# Sequential Optimisation of a Minibinder against a Squalene Cyclase C-Terminal Domain-Containing Protein

The target was the squalene cyclase C-terminal domain-containing protein of *Cucumis melo*, possibly one domain of it.

Target sequence: MTKIRYVECTSSAIQALVLFKKLFPSHRRKEIENFIEKAVNFIKRMQKEDGSWYGNWGICHIYATFFAVKGLVAAGYTYDNCFQISKAVEFLLKIQCEDGGWGESHISCSKKVHTHLPHNASNLVQTSFALMALIHSQQEKRDPTPLHRAAKLLINSQLEDGDYPQQTQKVGEVF

Starting minibinder sequence: MDDDDDDDFDIKLVRLMFDILDSVEDMDDEEAKEVKSAIFDFLKRYVKINGMTFEELKERVSR

Here is the predicted structure of the unmutated complex.
Amino acid sequence: MTKIRYVECTSSAIQALVLFKKLFPSHRRKEIENFIEKAVNFIKRMQKEDGSWYGNWGICHIYATFFAVKGLVAAGYTYDNCFQISKAVEFLLKIQCEDGGWGESHISCSKKVHTHLPHNASNLVQTSFALMALIHSQQEKRDPTPLHRAAKLLINSQLEDGDYPQQTQKVGEVF
Amino acid sequence: MDDDDDDDFDIKLVRLMFDILDSVEDMDDEEAKEVKSAIFDFLKRYVKINGMTFEELKERVSR
């Protein structure tokens, strides 16, 4: 039985270790580099055939894909030298909604395949994560239009007090 | 030989994170604060996902 290590947690570890290595490059360098390498390899192995990552326990494909891309980029990988990043970008661009946003149904977690919200509605929090993933991949260098569409949607829809609607339904809780 | 690798890796990684926290504990510059914040973010995610407390995690890595 394969233990499920969550991509977002592994990505967070990479980001912390890369930051520490940058600021204190001589401290336990080889040990830290080894951990980063193993964490990167784990993220790469967990990529699905459609280019996304799956997160358990209420983490859907868009969130997991954002964290995976952020972790790989933090480790020094790019769209041009990392197959996994380019496939992740393809996944995100394929599922962008007509309004420029992203919207993933909570049932994606139980189905283990990306499923759009009803009526292809967008979710502002998920749109923010997808936009950030594309920015980390430097998507503006290839085609900035998807980024402009998402940013326009977010700017026009921003809630007062900075409180975005964060609710995906709590799908990760066991029934 | 390979059955314990994932659990052993997690324990060693978490232990490394606590070791780094100890190493920067007395530093107050912005760089040290940034490292501490990043490690705490990781630890918070780790305990939440694994359904445990910080105290349980700390004891587990002390073995």
């Amino acid at each position: 039985m394969t233990k499920i290590r969550y991509v977002e947690c592994t990505s967070s570890a990479i980001q912390a270790l890369v930051l520490f290595k940058k600021l204190f490059p001589s401290h336990r360098r080889k040990e830290i580099e080894n951990f980063i390498e193993k964490a990167v390899n784990f993220i790469k192995r967990m990529q699905k055939e459609d280019g996304s990552w799956y997160g358990n326990w209420g983490i859907c494909h868009i969130y997991a894909t954002f964290f995976a891309v952020k972790g790989l980029v933090a480790a020094g990988y790019t769209y041009d030298n990392c197959f996994q990043i380019s496939k992740a970008v393809e996944f995100l661009l394929k599922i962008q909604c007509e309004d420029g946003g992203w919207g993933e149904s909570h049932i994606s977690c139980s189905k283990k395949v990306h499923t759009h919200l009803p009526h292809n509605a967008s979710n502002l929090v998920q749109t923010s994560f997808a936009l950030m993933a594309l920015i980390h991949s430097q998507q503006e260098k290839r085609d900035p239009t998807p980024l402009h569409r998402a940013a326009k949607l977010l700017i026009n829809s921003q809630l007062e007090d900075g409180d975005y609607p964060q609710q995906t339904q709590k799908v990760g809780e066991v029934f | 030989m390979d059955d314990d690798d994932d659990d052993d890796f997690d324990i060693k990684l978490v232990r490394l994170m606590f070791d780094i926290l100890d190493s920067v504990e007395d530093m107050d510059d912005e760089e040290a604060k940034e490292v501490k914040s990043a490690i705490f973010d990781f630890l918070k995610r780790y305990v939440k996902i694994n359904g445990m407390t910080f105290e349980e995690l700390k004891e587990r890595v002390s073995r």

All structures and all effects on binding reported here were computed, the effects being read from how a structure prediction model scored each interface; nothing was measured.

## 1. Val35Met/Asp41Lys

The first mutant carried Val35Met and Asp41Lys, both in the binder's second helix. If tested, it should come out behind the starting design, which therefore remained the incumbent. Val35 had rested against target Leu19 and Phe20. Met35 kept both neighbours and also reached target Leu23, while residue 41 made only slight contact with target Ser12 as either Asp or Lys. Elsewhere, binder Glu31 gained a salt bridge with target Lys22, and binder Arg45 a hydrogen bond to target Ser12. The contacts therefore did not explain the decline, and the pair could not be separated.

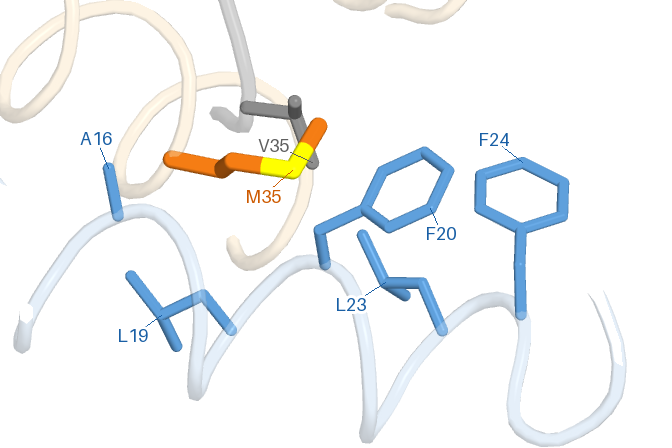
Close-up of Val35Met, with the old side chain in gray, the new one in orange and target residues Ala16, Leu19, Phe20, Leu23 and Phe24 in blue. These views use one predicted model apiece and draw its polar contacts as dashes; the text counts only contacts that most of the models share.

## 2. Arg45His

The second mutant replaced Arg45, further along helix 2, with His. The model suggested that Arg45His left affinity for the target lower than before, and the starting design was retained. Arg45 had lain against the aromatic ring of target Phe67. His45 lost that neighbour and contacted target Cys9 instead. A likely reason was size: His is shorter than Arg and may not have extended far enough to keep the Phe67 contact.

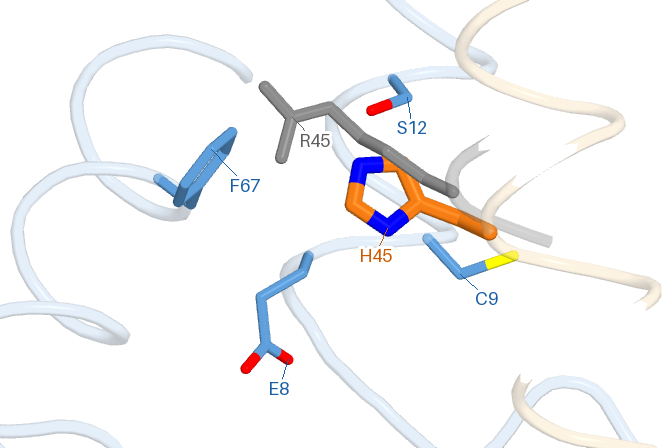
Close-up of Arg45His with target residues Glu8, Cys9, Ser12 and Phe67.

## 3. Glu31Leu

The third mutant replaced Glu31, near the start of helix 2, with Leu. Under Glu31Leu, binding to the target was predicted to be better, and this mutant became the incumbent. Glu31 had placed a charged side chain against target Leu23. Leu31 kept that contact and added one with target Lys22. Binder Met27 and Val35 also came into contact with Leu23, and Arg45 gained a hydrogen bond to target Ser12. The gain probably reflected polarity, since a nonpolar side chain suits a leucine surface better than a carboxylate does.

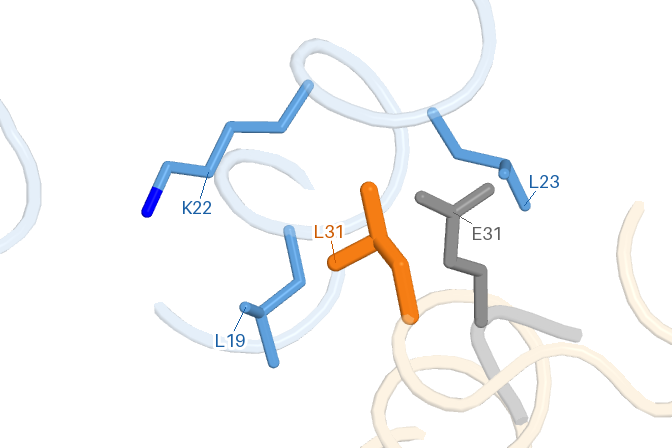
Close-up of Glu31Leu with target residues Leu19, Lys22 and Leu23.

## 4. Phe9Tyr

The next mutant replaced Phe9, at the beginning of helix 1, with Tyr. Its predicted affinity showed no departure from that of the incumbent, which was kept. Phe9 had sat against target Phe35 and Lys38, and Tyr9 contacted the same two residues. The replacement added a hydroxyl group but preserved the aromatic ring, which probably explains why so little changed.

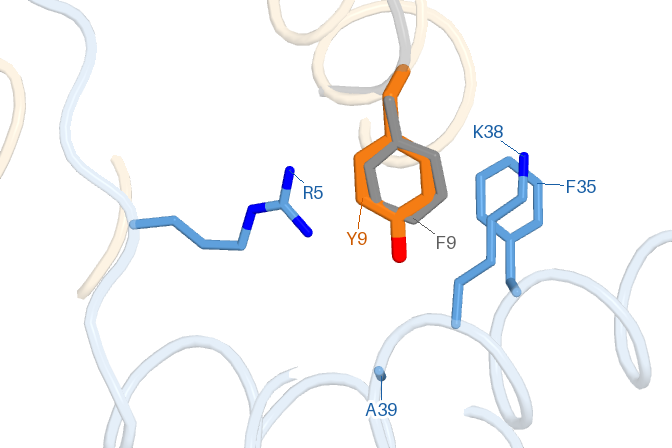
Close-up of Phe9Tyr with target residues Arg5, Phe35, Lys38 and Ala39.

## 5. Lys12Arg

This mutant exchanged one positively charged residue of helix 1 for another. If tested, Lys12Arg should come out level with the incumbent, which stayed in place. Lys12 had rested against target Phe35, whereas Arg12 made only a marginal contact with it. Since the weakened contact carried no predicted cost, the interface appeared to depend little on this side chain. The charge, at least, was unchanged.

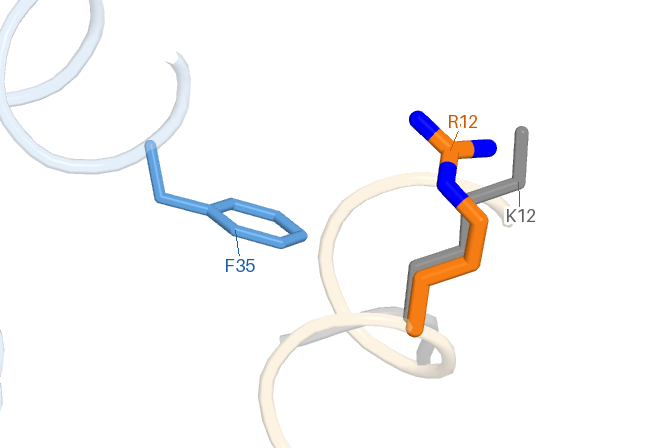
Close-up of Lys12Arg with target residue Phe35.

## 6. Ile20Ala

Here Ile20, in helix 1, was cut back to Ala. The model suggested that Ile20Ala left affinity for the target about where it was, so the incumbent did not change. Both Ile20 and the smaller Ala20 touched target Phe20. Around them, binder Leu16 gained contact with target Ile32, Ser23 gained contact with target Phe20, and Asp19 formed a hydrogen bond to target His27, while Arg45 lost its hydrogen bond to target Ser12. The new contacts may have offset the loss of nonpolar bulk.

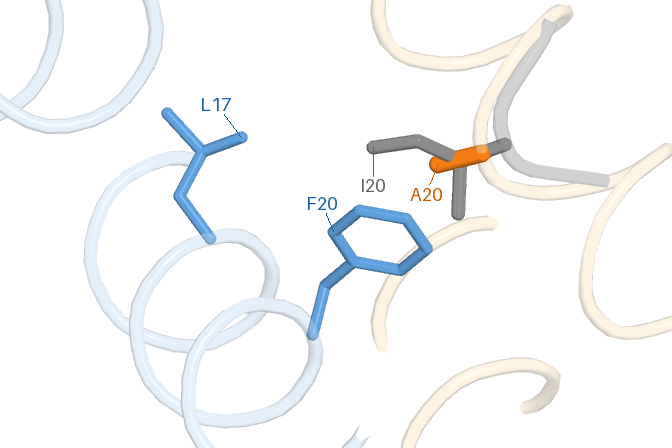
Close-up of Ile20Ala with target residues Leu17 and Phe20.

## 7. Phe42Tyr

This mutant replaced Phe42, in the middle of helix 2, with Tyr. Under Phe42Tyr, binding to the target was predicted to be essentially unaffected, and the incumbent was retained. Phe42 had been lodged among target Ile4, Cys9, Ser12 and Ala13. Tyr42 kept all of these neighbours except Ile4. The aromatic ring remained, which may be why the added hydroxyl and the lost contact made no appreciable difference.

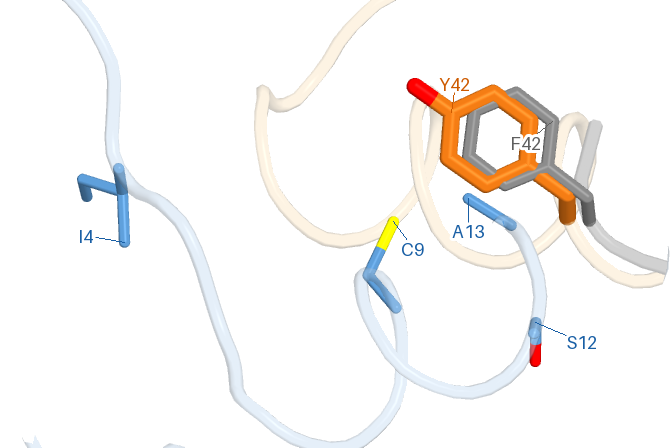
Close-up of Phe42Tyr with target residues Ile4, Cys9, Ser12 and Ala13.

## 8. Phe9Tyr/Asp10Glu

This mutant combined Phe9Tyr, already examined alone, with Asp10Glu at the neighbouring position. Its predicted affinity again showed no real departure from that of the incumbent, which was kept. Tyr9 maintained contact with target Phe35 and Lys38, and its side chain formed a hydrogen bond to the backbone of Phe35. Asp10 had made a side-chain hydrogen bond to the backbone of target Ile4; Glu10 gave this up for a salt bridge with target Arg5. One polar interaction had in effect been traded for another, which may explain the balance.

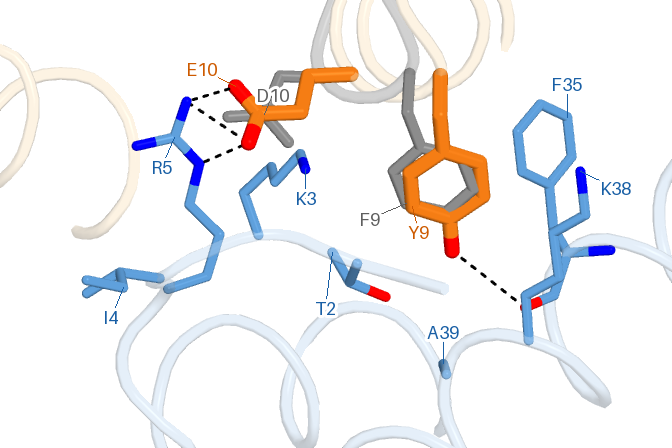
Close-up of Phe9Tyr and Asp10Glu with target residues Thr2, Lys3, Ile4, Arg5, Phe35, Lys38 and Ala39.

## 9. Arg45His

Arg45His was examined a second time, now in the background containing Leu31. If tested, it should come out behind the incumbent, which remained unchanged. In this background Arg45 had contacted target Cys9 and Phe67 and had hydrogen-bonded to target Ser12. His45 stayed near Cys9 and met target Glu8, but lost both Phe67 and the hydrogen bond. As in the earlier background, the shorter side chain had given up Phe67, consistent with a need for the length of Arg.

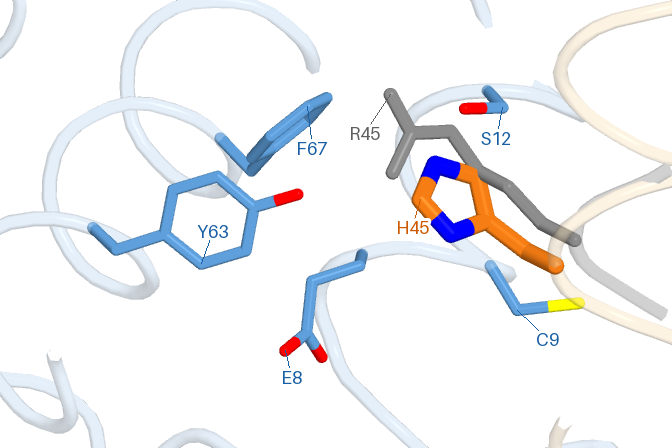
Close-up of Arg45His with target residues Glu8, Cys9, Ser12, Tyr63 and Phe67.

## 10. Arg60Met

This mutant replaced Arg60, in helix 3, with Met. The model suggested that Arg60Met left affinity for the target much where it was, and the incumbent stood. Arg60 had touched only target Met1, at the very start of the chain, and Met60 made no lasting contact with the target at all. The position was evidently peripheral in the model, so losing its single contact mattered little.

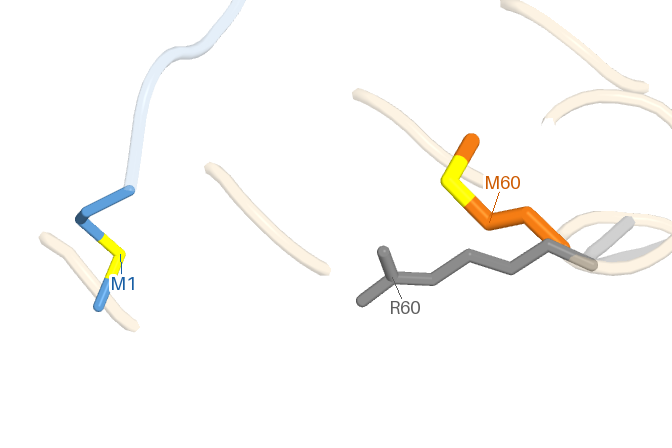
Close-up of Arg60Met with target residue Met1.

## 11. Phe42Leu

Position 42 was revisited with Leu in place of Phe. Under Phe42Leu, binding to the target was predicted to be far worse, and the mutant was not carried forward. Leu42 still touched target Cys9, Ser12 and Ala13 but lost Ile4. That loss alone was a poor explanation, because Tyr42 had shown it without penalty. Leu, however, also lacks an aromatic ring, which probably left this site less well filled. Binder Met17 lost contact with target Ala13 and Ala16 as well, and Val35 lost target Leu23.

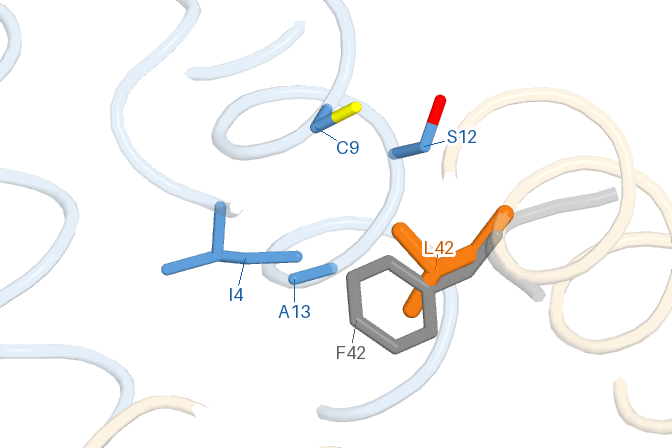
Close-up of Phe42Leu with target residues Ile4, Cys9, Ser12 and Ala13.

## 12. Leu13Arg

This mutant placed Arg at position 13 of helix 1, where Leu had rested against target Phe35. The predicted affinity of Leu13Arg showed a large decline from that of the incumbent, which was retained. Arg13 left Phe35 and contacted target Ile4 instead. Binder Arg45 also lost target Cys9, although Val24 gained target Phe24. A charged side chain was probably a poor substitute for a nonpolar one beside Phe35.

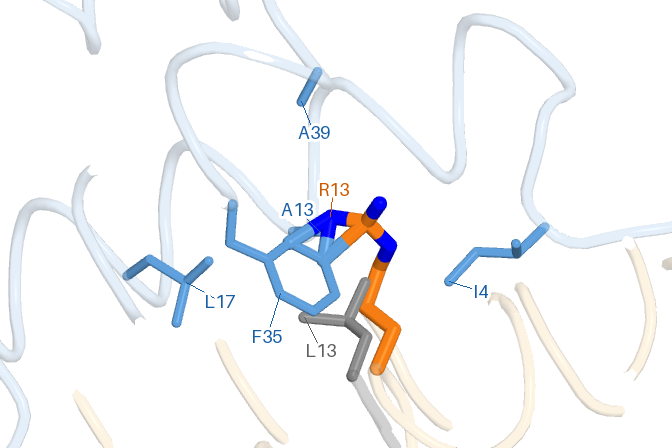
Close-up of Leu13Arg with target residues Ile4, Ala13, Leu17, Phe35 and Ala39.

## 13. Leu16Thr/Leu57Phe

This mutant joined Leu16Thr, in helix 1, to Leu57Phe, in helix 3. If tested, it should come out far behind the incumbent, which was kept. Leu16 had lain against target Arg28 and Phe35. Thr16 retained both contacts and even gained a hydrogen bond to Arg28. Residue 57 had no lasting contact with the target before or after replacement, so Leu16Thr was the likelier source of the decline, though the two were not tested apart. Thr is smaller and more polar than Leu, and presumably covered less of the nonpolar surface.

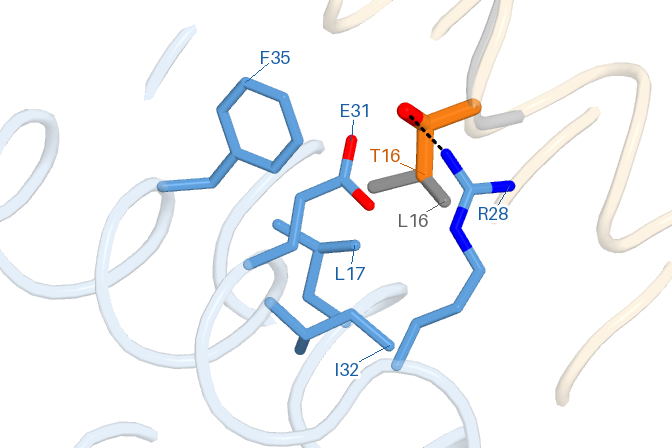
Close-up of Leu16Thr with target residues Leu17, Arg28, Glu31, Ile32 and Phe35.

## 14. Phe9Asn

Position 9 was next given Asn, a small polar residue without a ring. The model suggested that Phe9Asn left affinity for the target about where it was, and the incumbent was unchanged. Asn9 had only faint contact with target Phe35 and Lys38, and binder Lys12 lost its own contact with Phe35. Since neither loss registered as a penalty, the aromatic ring at position 9 seemed dispensable in this background.

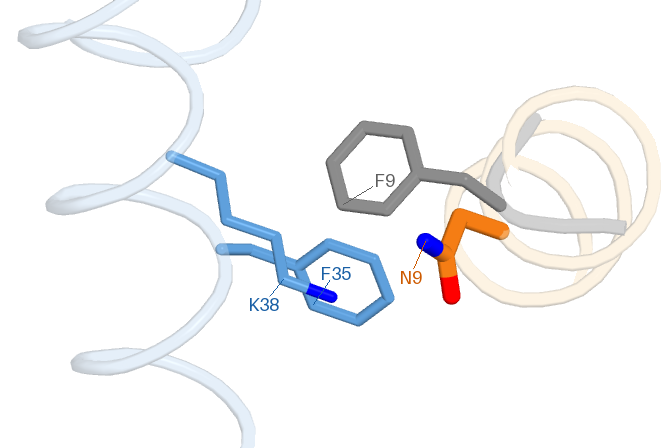
Close-up of Phe9Asn with target residues Phe35 and Lys38.

## 15. Phe9Tyr/Val35Thr

This mutant paired Phe9Tyr with Val35Thr, in helix 2. Under Phe9Tyr/Val35Thr, binding to the target was predicted to be better, and the double mutant became the incumbent. Tyr9 and Thr35 kept the direct contacts of the residues they replaced: target Phe35 and Lys38 for the former, target Leu19, Phe20 and Leu23 for the latter. Binder Leu16 gained target Ile32 and Ser23 gained target Phe20, while Met27 lost Leu23. Phe9Tyr alone had been neutral, so the gain pointed to Val35Thr or to the combination; Val35Thr was never tested alone.

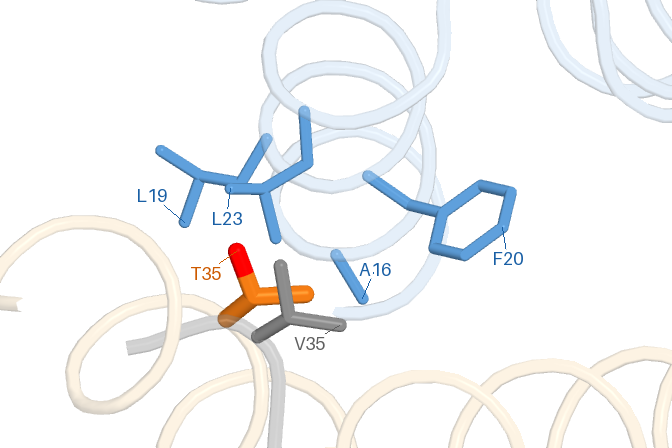
Close-up of Val35Thr with target residues Ala16, Leu19, Phe20 and Leu23.

## 16. Tyr46Phe

This mutant removed the hydroxyl of Tyr46, in helix 2. The predicted affinity of Tyr46Phe showed no clear departure from that of the incumbent, which was retained. Tyr46 had rested against target Cys9; Phe46 did the same and also touched target Ile4. The ring was common to both residues, and the hydroxyl appeared to contribute little.

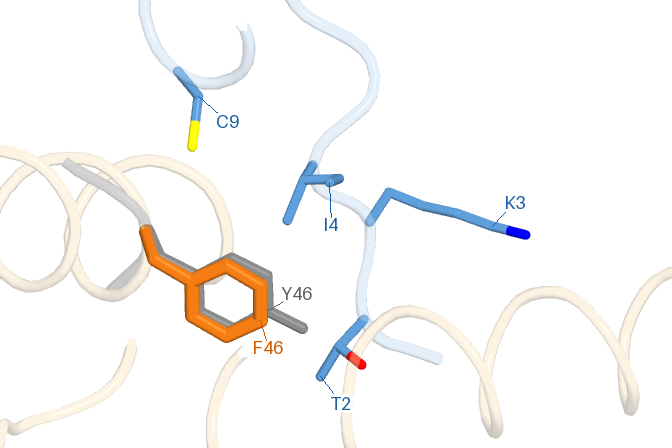
Close-up of Tyr46Phe with target residues Thr2, Lys3, Ile4 and Cys9.

## 17. Ala32Val/Phe42Trp

This mutant combined Ala32Val and Phe42Trp, both in helix 2. If tested, it should come out far behind the incumbent, which was kept. Val32 gained firm contact with target Leu23, which Ala32 had only grazed. Trp42 held target Cys9, Ser12 and Ala13 and added a side-chain hydrogen bond to the backbone of Cys9. Elsewhere, however, binder Ser23 and Val24 lost target Phe20, and Arg45 lost its hydrogen bond to target Ser12. The added bulk may have disturbed the surrounding fit, but the two replacements could not be told apart.

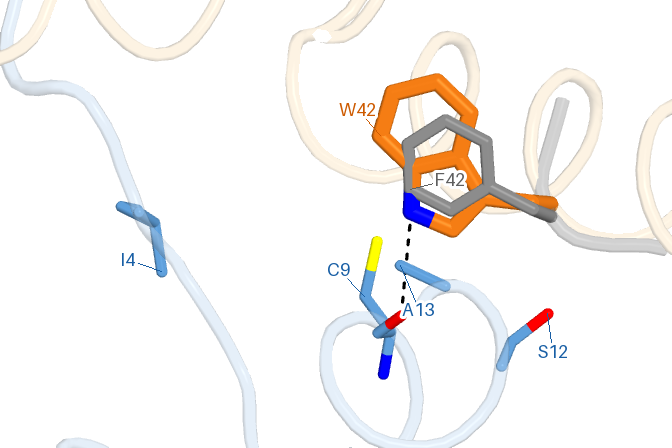
Close-up of Phe42Trp with target residues Ile4, Cys9, Ser12 and Ala13.

## The Final Design

The best design overall was the Phe9Tyr/Glu31Leu/Val35Thr mutant, predicted to bind far better than the starting design.

Final minibinder sequence: MDDDDDDDYDIKLVRLMFDILDSVEDMDDELAKETKSAIFDFLKRYVKINGMTFEELKERVSR

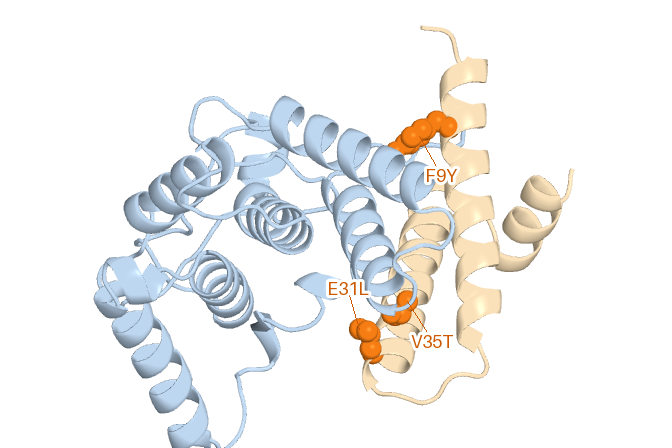
The whole final complex, with the target in pale blue, the binder in pale orange and the side chains that differ from the starting design as orange spheres.

## What the Target Favoured in a Binder

The predictions favoured two binder helices that presented mostly nonpolar side chains to the target. In helix 1, Leu13 and Leu16 faced target Phe35. Arg at 13 was heavily penalised, as was Thr at 16, although the latter was tested only alongside Leu57Phe. In helix 2, Leu31 suited target Leu23 better than Glu did. Position 42 called for a ring of moderate size: Phe and Tyr served equally, Leu fared far worse, and Trp did too, though only in company with Ala32Val.

Position 45 favoured Arg, which reached target Phe67, over His in both backgrounds. At position 35, Thr appeared in a better mutant and Met in a worse one, but each had a partner, so any preference there remained tentative. Positions 9, 12, 20, 46 and 60 tolerated the single replacements tried and offered little leverage. Binder Asp6 and Asp19 formed salt bridges with target Arg5 and Arg28 in the final model; they were never varied, so their value was inferred from contacts alone.

For further designs, the predictions favour keeping nonpolar side chains opposite Phe35 and Leu23, a Phe or Tyr beside Cys9, Ser12 and Ala13, and a long Arg near Phe67. They advise against placing charge at position 13, and against assuming that an added contact or hydrogen bond will improve binding, since several mutants gained one and were still predicted to be worse.